A tyrosine on one of the target's helices marked this site, offering both an aromatic face and a hydroxyl beside a nonpolar patch ringed with charged and polar residues. The target was an archaeal DUF3368 domain-containing protein, possibly just one domain of it, and the binder was a 70-residue minibinder. Nothing was assayed, so every structure and every effect on binding is a computed prediction.

Target sequence: MKAVLNASPLIYLGKKRKTGLLRLVFEKVLVPVEVEEEIMKLCDSPEAVQLRDAIQEGWIEVKHSSENKKKQIAKLFSEIDEGEAAVIALALEGHRENVIIDDAEARTAAEYFELEVHGTLYIILEAYKRNIFKSKAEVMSMVNNMLRKGFYISSEVYARLLFLLDKLR

Starting binder: GYPQMLADFLEMFAQLDDEFRLALARMFIRELQDNGYDRQAADMAAFLKQFKADYDAREARKASGLGPNQ

A model of the two together, with the target as the first chain:
Amino acid sequence: MKAVLNASPLIYLGKKRKTGLLRLVFEKVLVPVEVEEEIMKLCDSPEAVQLRDAIQEGWIEVKHSSENKKKQIAKLFSEIDEGEAAVIALALEGHRENVIIDDAEARTAAEYFELEVHGTLYIILEAYKRNIFKSKAEVMSMVNNMLRKGFYISSEVYARLLFLLDKLR
Amino acid sequence: GYPQMLADFLEMFAQLDDEFRLALARMFIRELQDNGYDRQAADMAAFLKQFKADYDAREARKASGLGPNQ
Repeated sequence: MKAVLNASPLIYLGKKRKTGLLRLVFEKVLVPVEVEEEIMKLCDSPEAVQLRDAIQEGWIEVKHSSENKKKQIAKLFSEIDEGEAAVIALALEGHRENVIIDDAEARTAAEYFELEVHGTLYIILEAYKRNIFKSKAEVMSMVNNMLRKGFYISSEVYARLLFLLDKLR
Repeated sequence: GYPQMLADFLEMFAQLDDEFRLALARMFIRELQDNGYDRQAADMAAFLKQFKADYDAREARKASGLGPNQ
């Protein structure tokens, strides 16, 4: 299973020193140049260091997206940012890899292209199902941190998370 | 109203490659439904069904003609 990542999963997992979860969940991880550049502005932060290490180790690949596809995506979806347009463009010019996007408008845009869209919670839930996390409390700490950073989590997604964690105990 | 919505759609449709026209048509159907233009949404859905079938057929021929040796 391959994925194209937006900045938010890299920032969120990086701050928790959990970028390595991506390697355990996905066979291949792709990151647009635009997203890499955004993360590297964080200099020596945990998220920037882990991304650099993953690229050097060869399990995250940085790719350029089609300018023509990005331009047309921007025409259709004026409210998504350059990194998000690049994620969608990469998936369309590639093999329609899973796209990992947390922003609601960008997720909706990807869905209009019939791409398979997941948020950072998907990665967390998959890791929990694979016994990578030691406890429900560790998972909930990560979710609460996302809420404090202003990530939107619908009540439906939150209920599913709690239900899933109860079933996995 | 509907005439302006259709004019805006057609203008954008003319500017896009077919892959993006598919996404535009899906967006337009949702907009028509949200504004109560259910008959027009159904007409657009029929158009999209045929347009997508033609697009998928062309993409399938390209993949077969390109083969691993292209």

That tyrosine was the target's Tyr112, and the nonpolar patch included Ile73, Leu76, Phe77, Leu92 and Phe113. The binder met them mainly with its second helix and the preceding loop. Mutations always refer to the binder, and each variant was made from the incumbent, the best design so far.

## Variant 1: R30K+S64R

The binder's Arg30, in helix 2, only grazed the target's Tyr112, while Ser64, in helix 3, had no lasting contact. My read on the prediction was a probable loss in affinity. Lys30 grazed Tyr112 too and Arg64 stayed clear of the target, so the contacts offered no explanation. The starting design remained the incumbent.

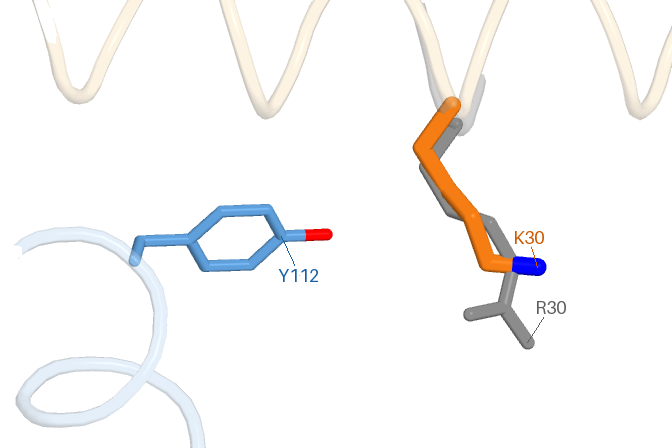
R30K beside the target's Tyr112, with the old side chain gray, the new one orange and target residues blue, as in all the close-ups. These views use one predicted model apiece and draw its polar contacts as dashes; the text goes by what most predictions agree on, which may be fewer bonds.

## Variant 2: D17N

The binder's loop residue Asp17 hydrogen-bonded to the target's Asn68 and Gln72, also engaging Gln72 through packing and a backbone hydrogen bond. The predicted call was sharply reduced binding, and no reliable pose emerged. Asparagine keeps aspartate's shape but loses the charge and trades an acceptor for a donor, which suggested that the target's amides favored a carboxylate partner.

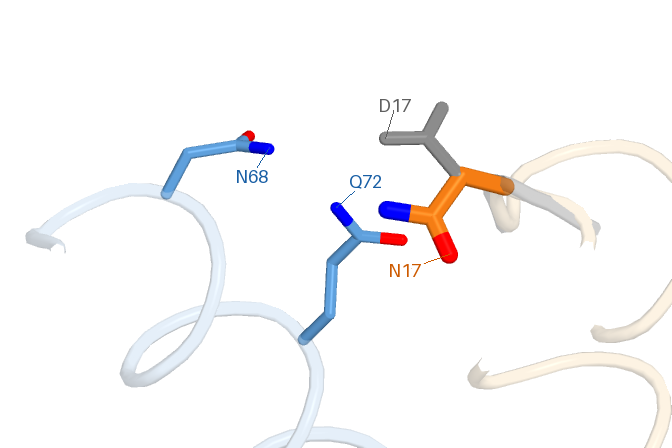
D17N with the target's Asn68 and Gln72, the variant overlaid on the earlier pose.

## Variant 3: Q15E+M27F

The binder's Gln15, in helix 1, brushed the target's Lys75, and Met27, in helix 2, lay against Leu76, Phe77 and Tyr112. Judged against the incumbent, the modelled hold was looser. Glu15 formed a salt bridge with Lys75, but Phe27 kept only Tyr112, and the binder's Leu16 and Phe20 both lost Leu76. The rigid ring may have fitted less well than flexible methionine, though neither mutation was tested alone.

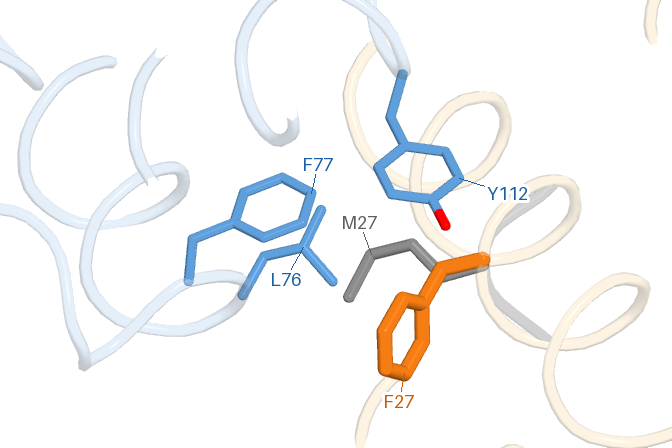
M27F with the target's Leu76, Phe77 and Tyr112.

## Variant 4: E19L+A23S+K52A

In helix 2, the binder's Glu19 formed a salt bridge with the target's Lys69 and touched Leu92, while Ala23 nestled against Tyr112 and Phe113. Lys52, in helix 3, skimmed Glu114. This variant lost much of its predicted affinity and could not be placed with confidence. A hydroxyl against aromatic rings was one plausible cost, but the other mutations could have contributed.

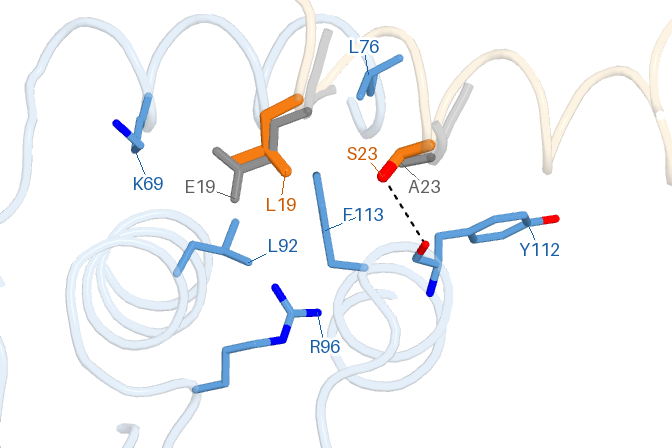
E19L and A23S with target residues including Lys69, Leu92, Tyr112 and Phe113.

## Variant 5: D17A+R30M

These mutations replaced the binder's Asp17, partner of the target's Asn68 and Gln72, and Arg30, at the edge of Tyr112. I read the prediction as a probable large loss in affinity, with no dependable pose. Alanine's side chain cannot hydrogen-bond, which fitted the lesson of D17N, although R30M may have shared the responsibility.

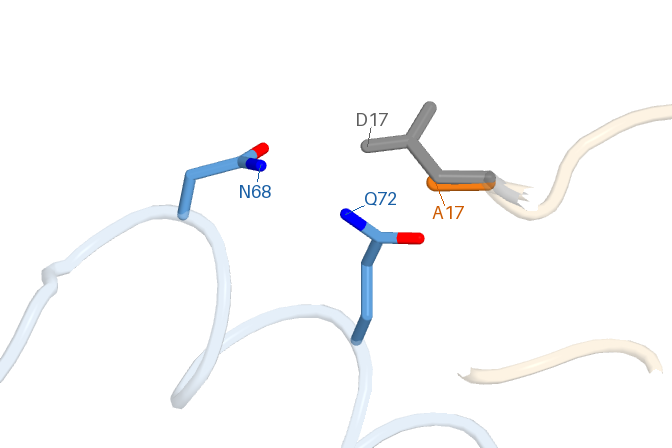
D17A with the target's Asn68 and Gln72, the variant overlaid on the earlier pose.

## Variant 6: F20L+K52R

The binder's Phe20 sat centrally in helix 2, against the target's Lys69, Gln72, Ile73, Leu76, Leu92 and Phe113. Lys52 lightly touched Glu114. The computed verdict was reduced binding, and the pose was uncertain. Leucine's shape may have suited this pocket poorly, but its effect could not be separated from that of K52R.

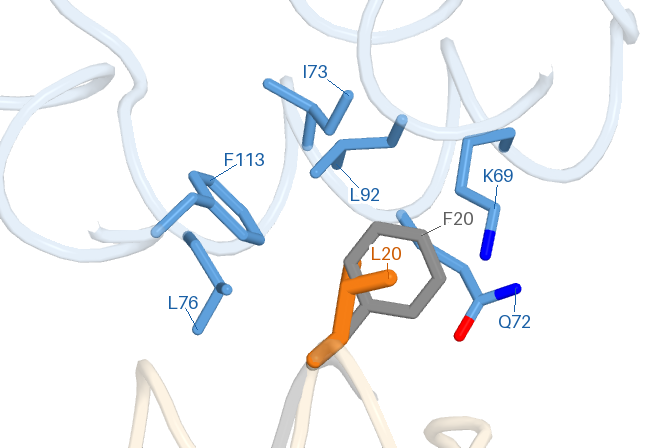
F20L among the target's Lys69, Gln72, Ile73, Leu76, Leu92 and Phe113.

## Variant 7: D17E+E19L+R30N

On the target, the binder's Asp17 held Asn68 and Gln72, Glu19 met Lys69 and Leu92, and Arg30 grazed Tyr112. Beside the incumbent's, this variant's predicted grip was looser. Glu17 preserved aspartate's contacts, consistent with a preference for a carboxylate. Leu19 kept Leu92 without the salt bridge, and Asn30 gained a hydrogen bond to Tyr112. Which change was costly remained unclear.

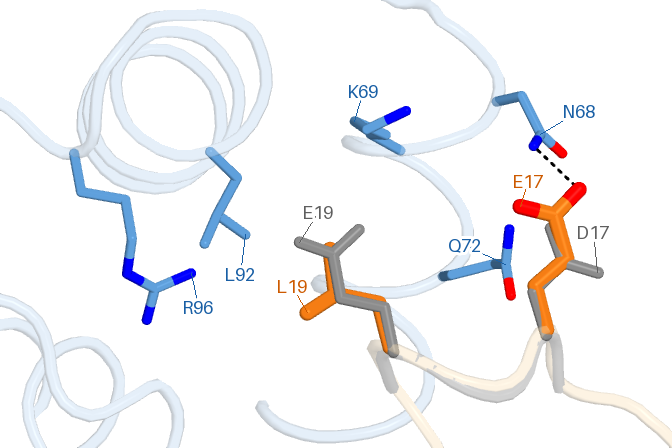
D17E and E19L with the target's Asn68, Lys69, Gln72, Leu92 and Arg96.

## Variant 8: D17L+A23G+R26K

The binder's Asp17 bonded to the target's Asn68 and Gln72, and Ala23 touched Tyr112 and Phe113. Arg26, in helix 2, lay along Tyr112 and Glu114, hydrogen-bonding to the former's backbone and forming a salt bridge with the latter. The variant lost predicted affinity heavily and had no trustworthy pose. Any of the mutations might have hurt: leucine lacks a carboxylate, glycine destabilizes helices, and lysine cannot match arginine's spread of hydrogen bond donors.

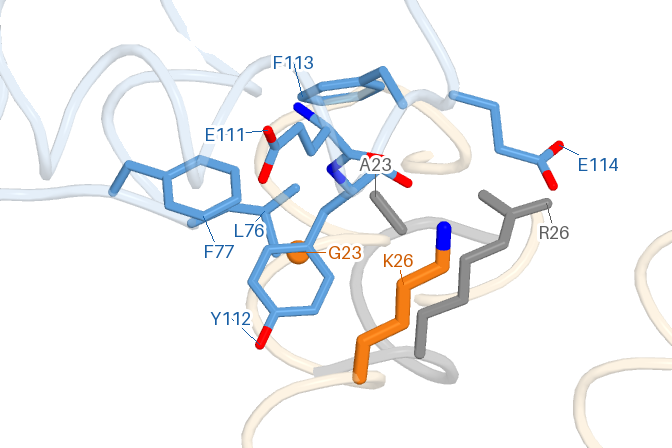
R26K and A23G near the target's Tyr112, Phe113 and Glu114, the variant overlaid on the earlier pose.

## Variant 9: E19T+R30S

The binder's Glu19 reached the target's Lys69 and Leu92, and Arg30 just reached Tyr112. My reading was that predicted affinity probably fell steeply, and no convincing pose was found. Short, beta-branched threonine may have both fallen short of Leu92 and weakened the helix, though R30S was not ruled out.

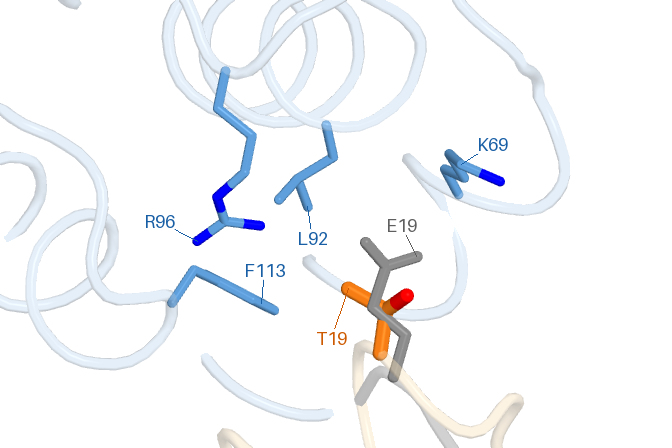
E19T with the target's Lys69, Leu92, Arg96 and Phe113.

## Variant 10: Q15V

The binder's Gln15 made only glancing contact with the target's Lys75. The predicted call here was reduced binding. Val15 merely brushed Gln72 and Lys75. Valine offers a lysine no polar partner and is a poorer helix former, either of which could have mattered.

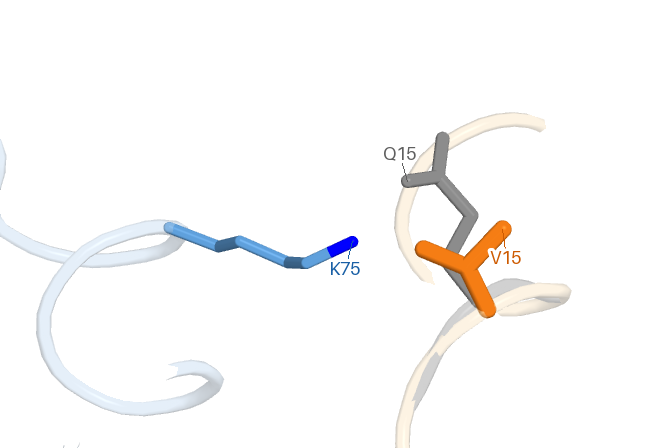
Q15V beside the target's Lys75.

## Variant 11: D17T+F20L

The binder's Asp17 bonded to the target's Asn68 and Gln72, while Phe20 filled the pocket around Ile73, Leu76 and Phe113. Against the incumbent, the computed hold was looser. The binder took a different pose, in which neither Thr17 nor Leu20 kept steady contact. Changing both anchors together probably left too little to specify the original placement.

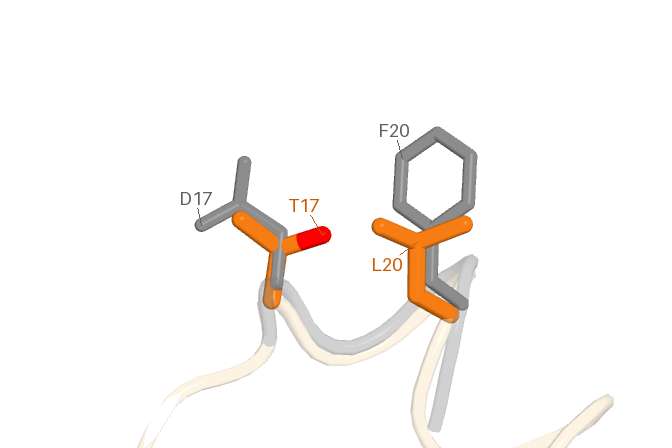
F20L and D17T, with the old binder overlaid on the new pose and no target residue near enough to draw.

## Variant 12: R26Y+R30Q

The binder's Arg26 engaged the target's Tyr112 backbone and Glu114, with Arg30 on the fringe of Tyr112. This variant suffered a large loss of predicted affinity, and its placement was unreliable. Tyrosine cannot form a salt bridge with Glu114, a likely cost, although R26Y was never tested alone. The starting design was still the incumbent.

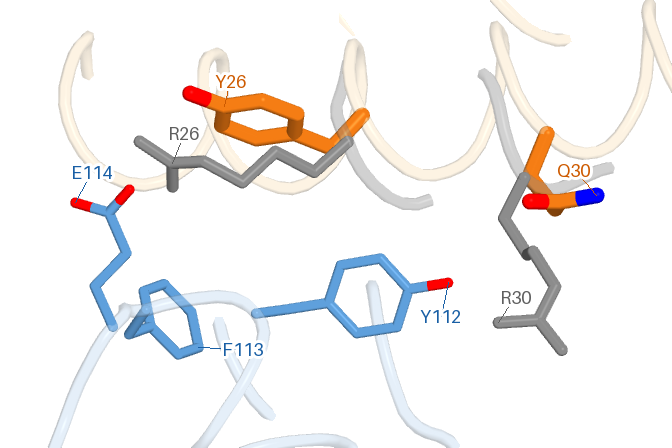
R26Y and R30Q with the target's Tyr112, Phe113 and Glu114.

## Variant 13: F20I

The binder's Phe20 spanned the target's pocket from Lys69 and Gln72 across Ile73, Leu76, Leu92 and Phe113. I read this prediction as a probable gain in affinity, and F20I was carried forward. Ile20 touched only Gln72, Ile73 and Phe113. The binder's Leu16 lost Leu76, while Glu19 gained a salt bridge with the target's Arg96. Since both leucine variants had fared worse, branching geometry may have mattered more than bulk.

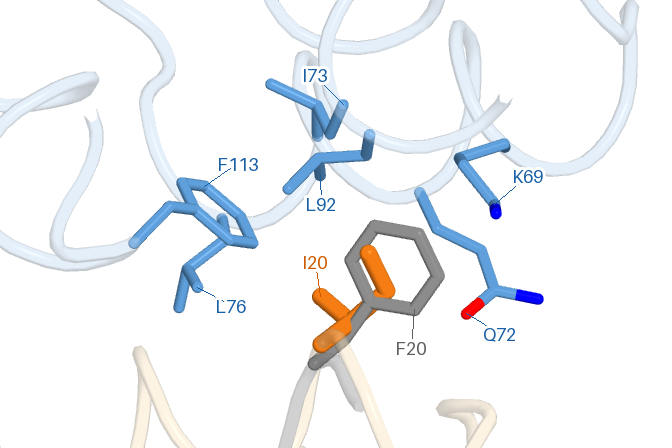
F20I among the target's Lys69, Gln72, Ile73, Leu76, Leu92 and Phe113.

## Variant 14: E19L+I20F+A25M

The binder's Glu19 now paired with the target's Lys69 and Arg96 and touched Leu92. Ile20 met Gln72, Ile73 and Phe113, and Ala25, in helix 2, had no steady contact. The model's call was enhanced binding, making this the new incumbent.

Leu19 kept Leu92 but neither salt bridge. The restored Phe20 regained Lys69 and Leu76, Leu16 recovered Leu76, and Met25 stayed off the target. Nonpolar packing may have compensated for the lost charge pairs, but E19L had also appeared in two poorer variants, so it could not take the credit alone.

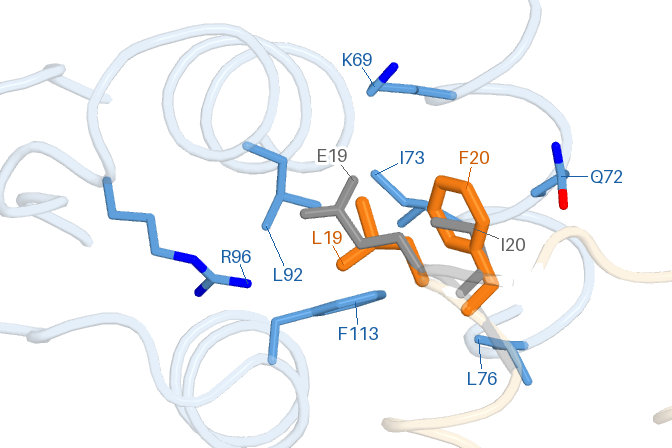
I20F and E19L with target residues including Lys69, Ile73, Leu76, Leu92, Arg96 and Phe113.

## Variant 15: I29V+D56E

Neither the binder's Ile29, in helix 2, nor Asp56, in helix 3, touched the target consistently. Compared with the incumbent's, the predicted hold was firmer, and both mutations were kept. The new residues also stayed off the target, so contacts did not explain the gain. Glutamate's greater helix propensity may have helped the fold.

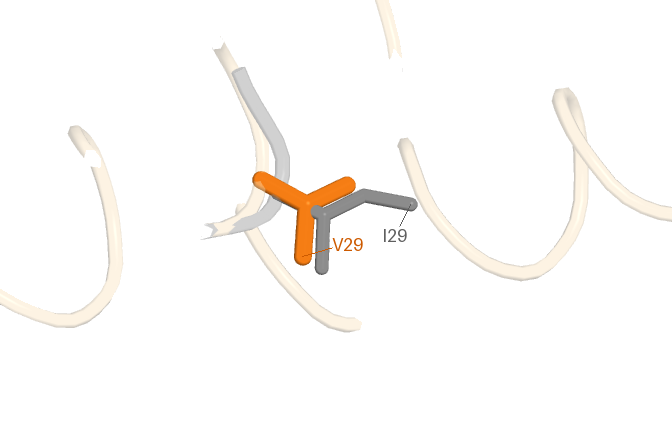
I29V, with no target residue near enough to draw.

## Variant 16: L10E+P68R

The binder's Leu10, in helix 1, and Pro68, in the terminal loop, had no lasting target contacts. This variant gained predicted affinity and became the incumbent. Glu10 and Arg68 made no steady contacts either, so any benefit was presumably indirect.

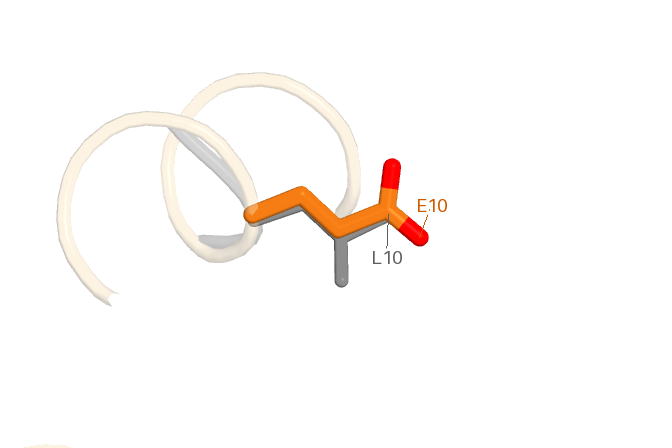
L10E, with no target residue near enough to draw.

## Variant 17: L16V+L24F

The binder's loop residue Leu16 rested on the target's Gln72 and Leu76, and Leu24, in helix 2, also touched Leu76. My read was a probable loss in predicted affinity, so the incumbent stood. Val16 only skimmed Gln72, Lys75 and Leu76, while Phe24 kept Leu76 and the binder's Met12 gained it. Hydrogen bonds from the binder's Gln15 to Lys75 and from Asp17 to Asn68 disappeared. Repacking around Leu76 may have shifted the loop.

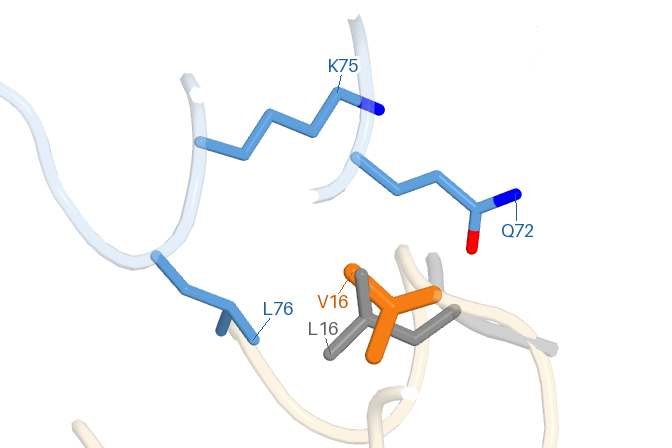
L16V with the target's Gln72, Lys75 and Leu76.

## Variant 18: R30K+D38Y+L66G

The binder's Arg30 grazed the target's Tyr112, while Asp38, in helix 3, and Leu66, in the terminal loop, had no steady contact. The predicted call was essentially unchanged binding, and the incumbent stayed. Lys30 still grazed Tyr112 and the others remained clear, consistent with peripheral roles.

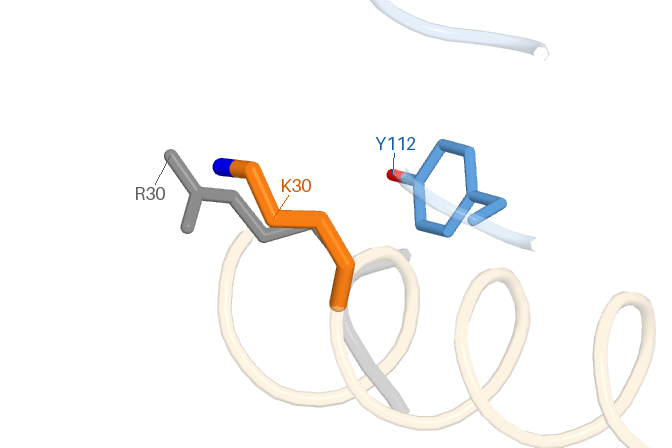
R30K beside the target's Tyr112.

## What the target wanted

The best design was variant 16, which carried L10E+E19L+A25M+I29V+D56E+P68R relative to the start. It was predicted to bind far better, with a confidently modelled interface, although only Leu19 among these changes touched the target steadily.

Final binder: GYPQMLADFEEMFAQLDDLFRLALMRMFVRELQDNGYDRQAADMAAFLKQFKADYEAREARKASGLGRNQ

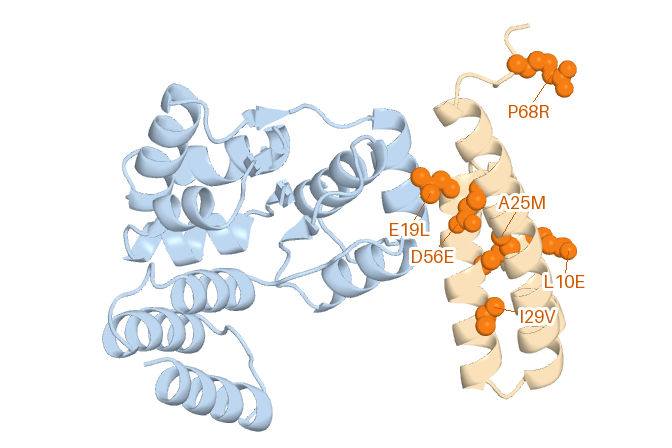
The final complex, with the target pale blue, the binder pale orange and side chains that differ from the start as orange spheres.

The predictions favored a nonpolar center on the binder: phenylalanine or isoleucine at 20 against the target's Ile73 and Phe113, leucines at 16 and 24 on Leu76, small Ala23 against Tyr112 and Phe113, and flexible Met27 across Leu76, Phe77 and Tyr112. Leucine at 19 could serve against Leu92, depending on the accompanying mutations.

Around that center, they favored a carboxylate at binder position 17, preferably aspartate, for the target's Asn68 and Gln72, and Arg26 for the Tyr112 backbone and Glu114. In the final model, the binder's Lys52 also paired with Glu114, Gln15 hydrogen-bonded to Lys75, and Met12 packed against that same lysine.

The clearest things to avoid were a neutral residue at 17 and valine at 15, both supported by single mutations. Leucine at 20, threonine at 19 and replacements at 16, 23, 24, 26 or 27 were also disfavored, but only in combinations, so those cautions were less certain.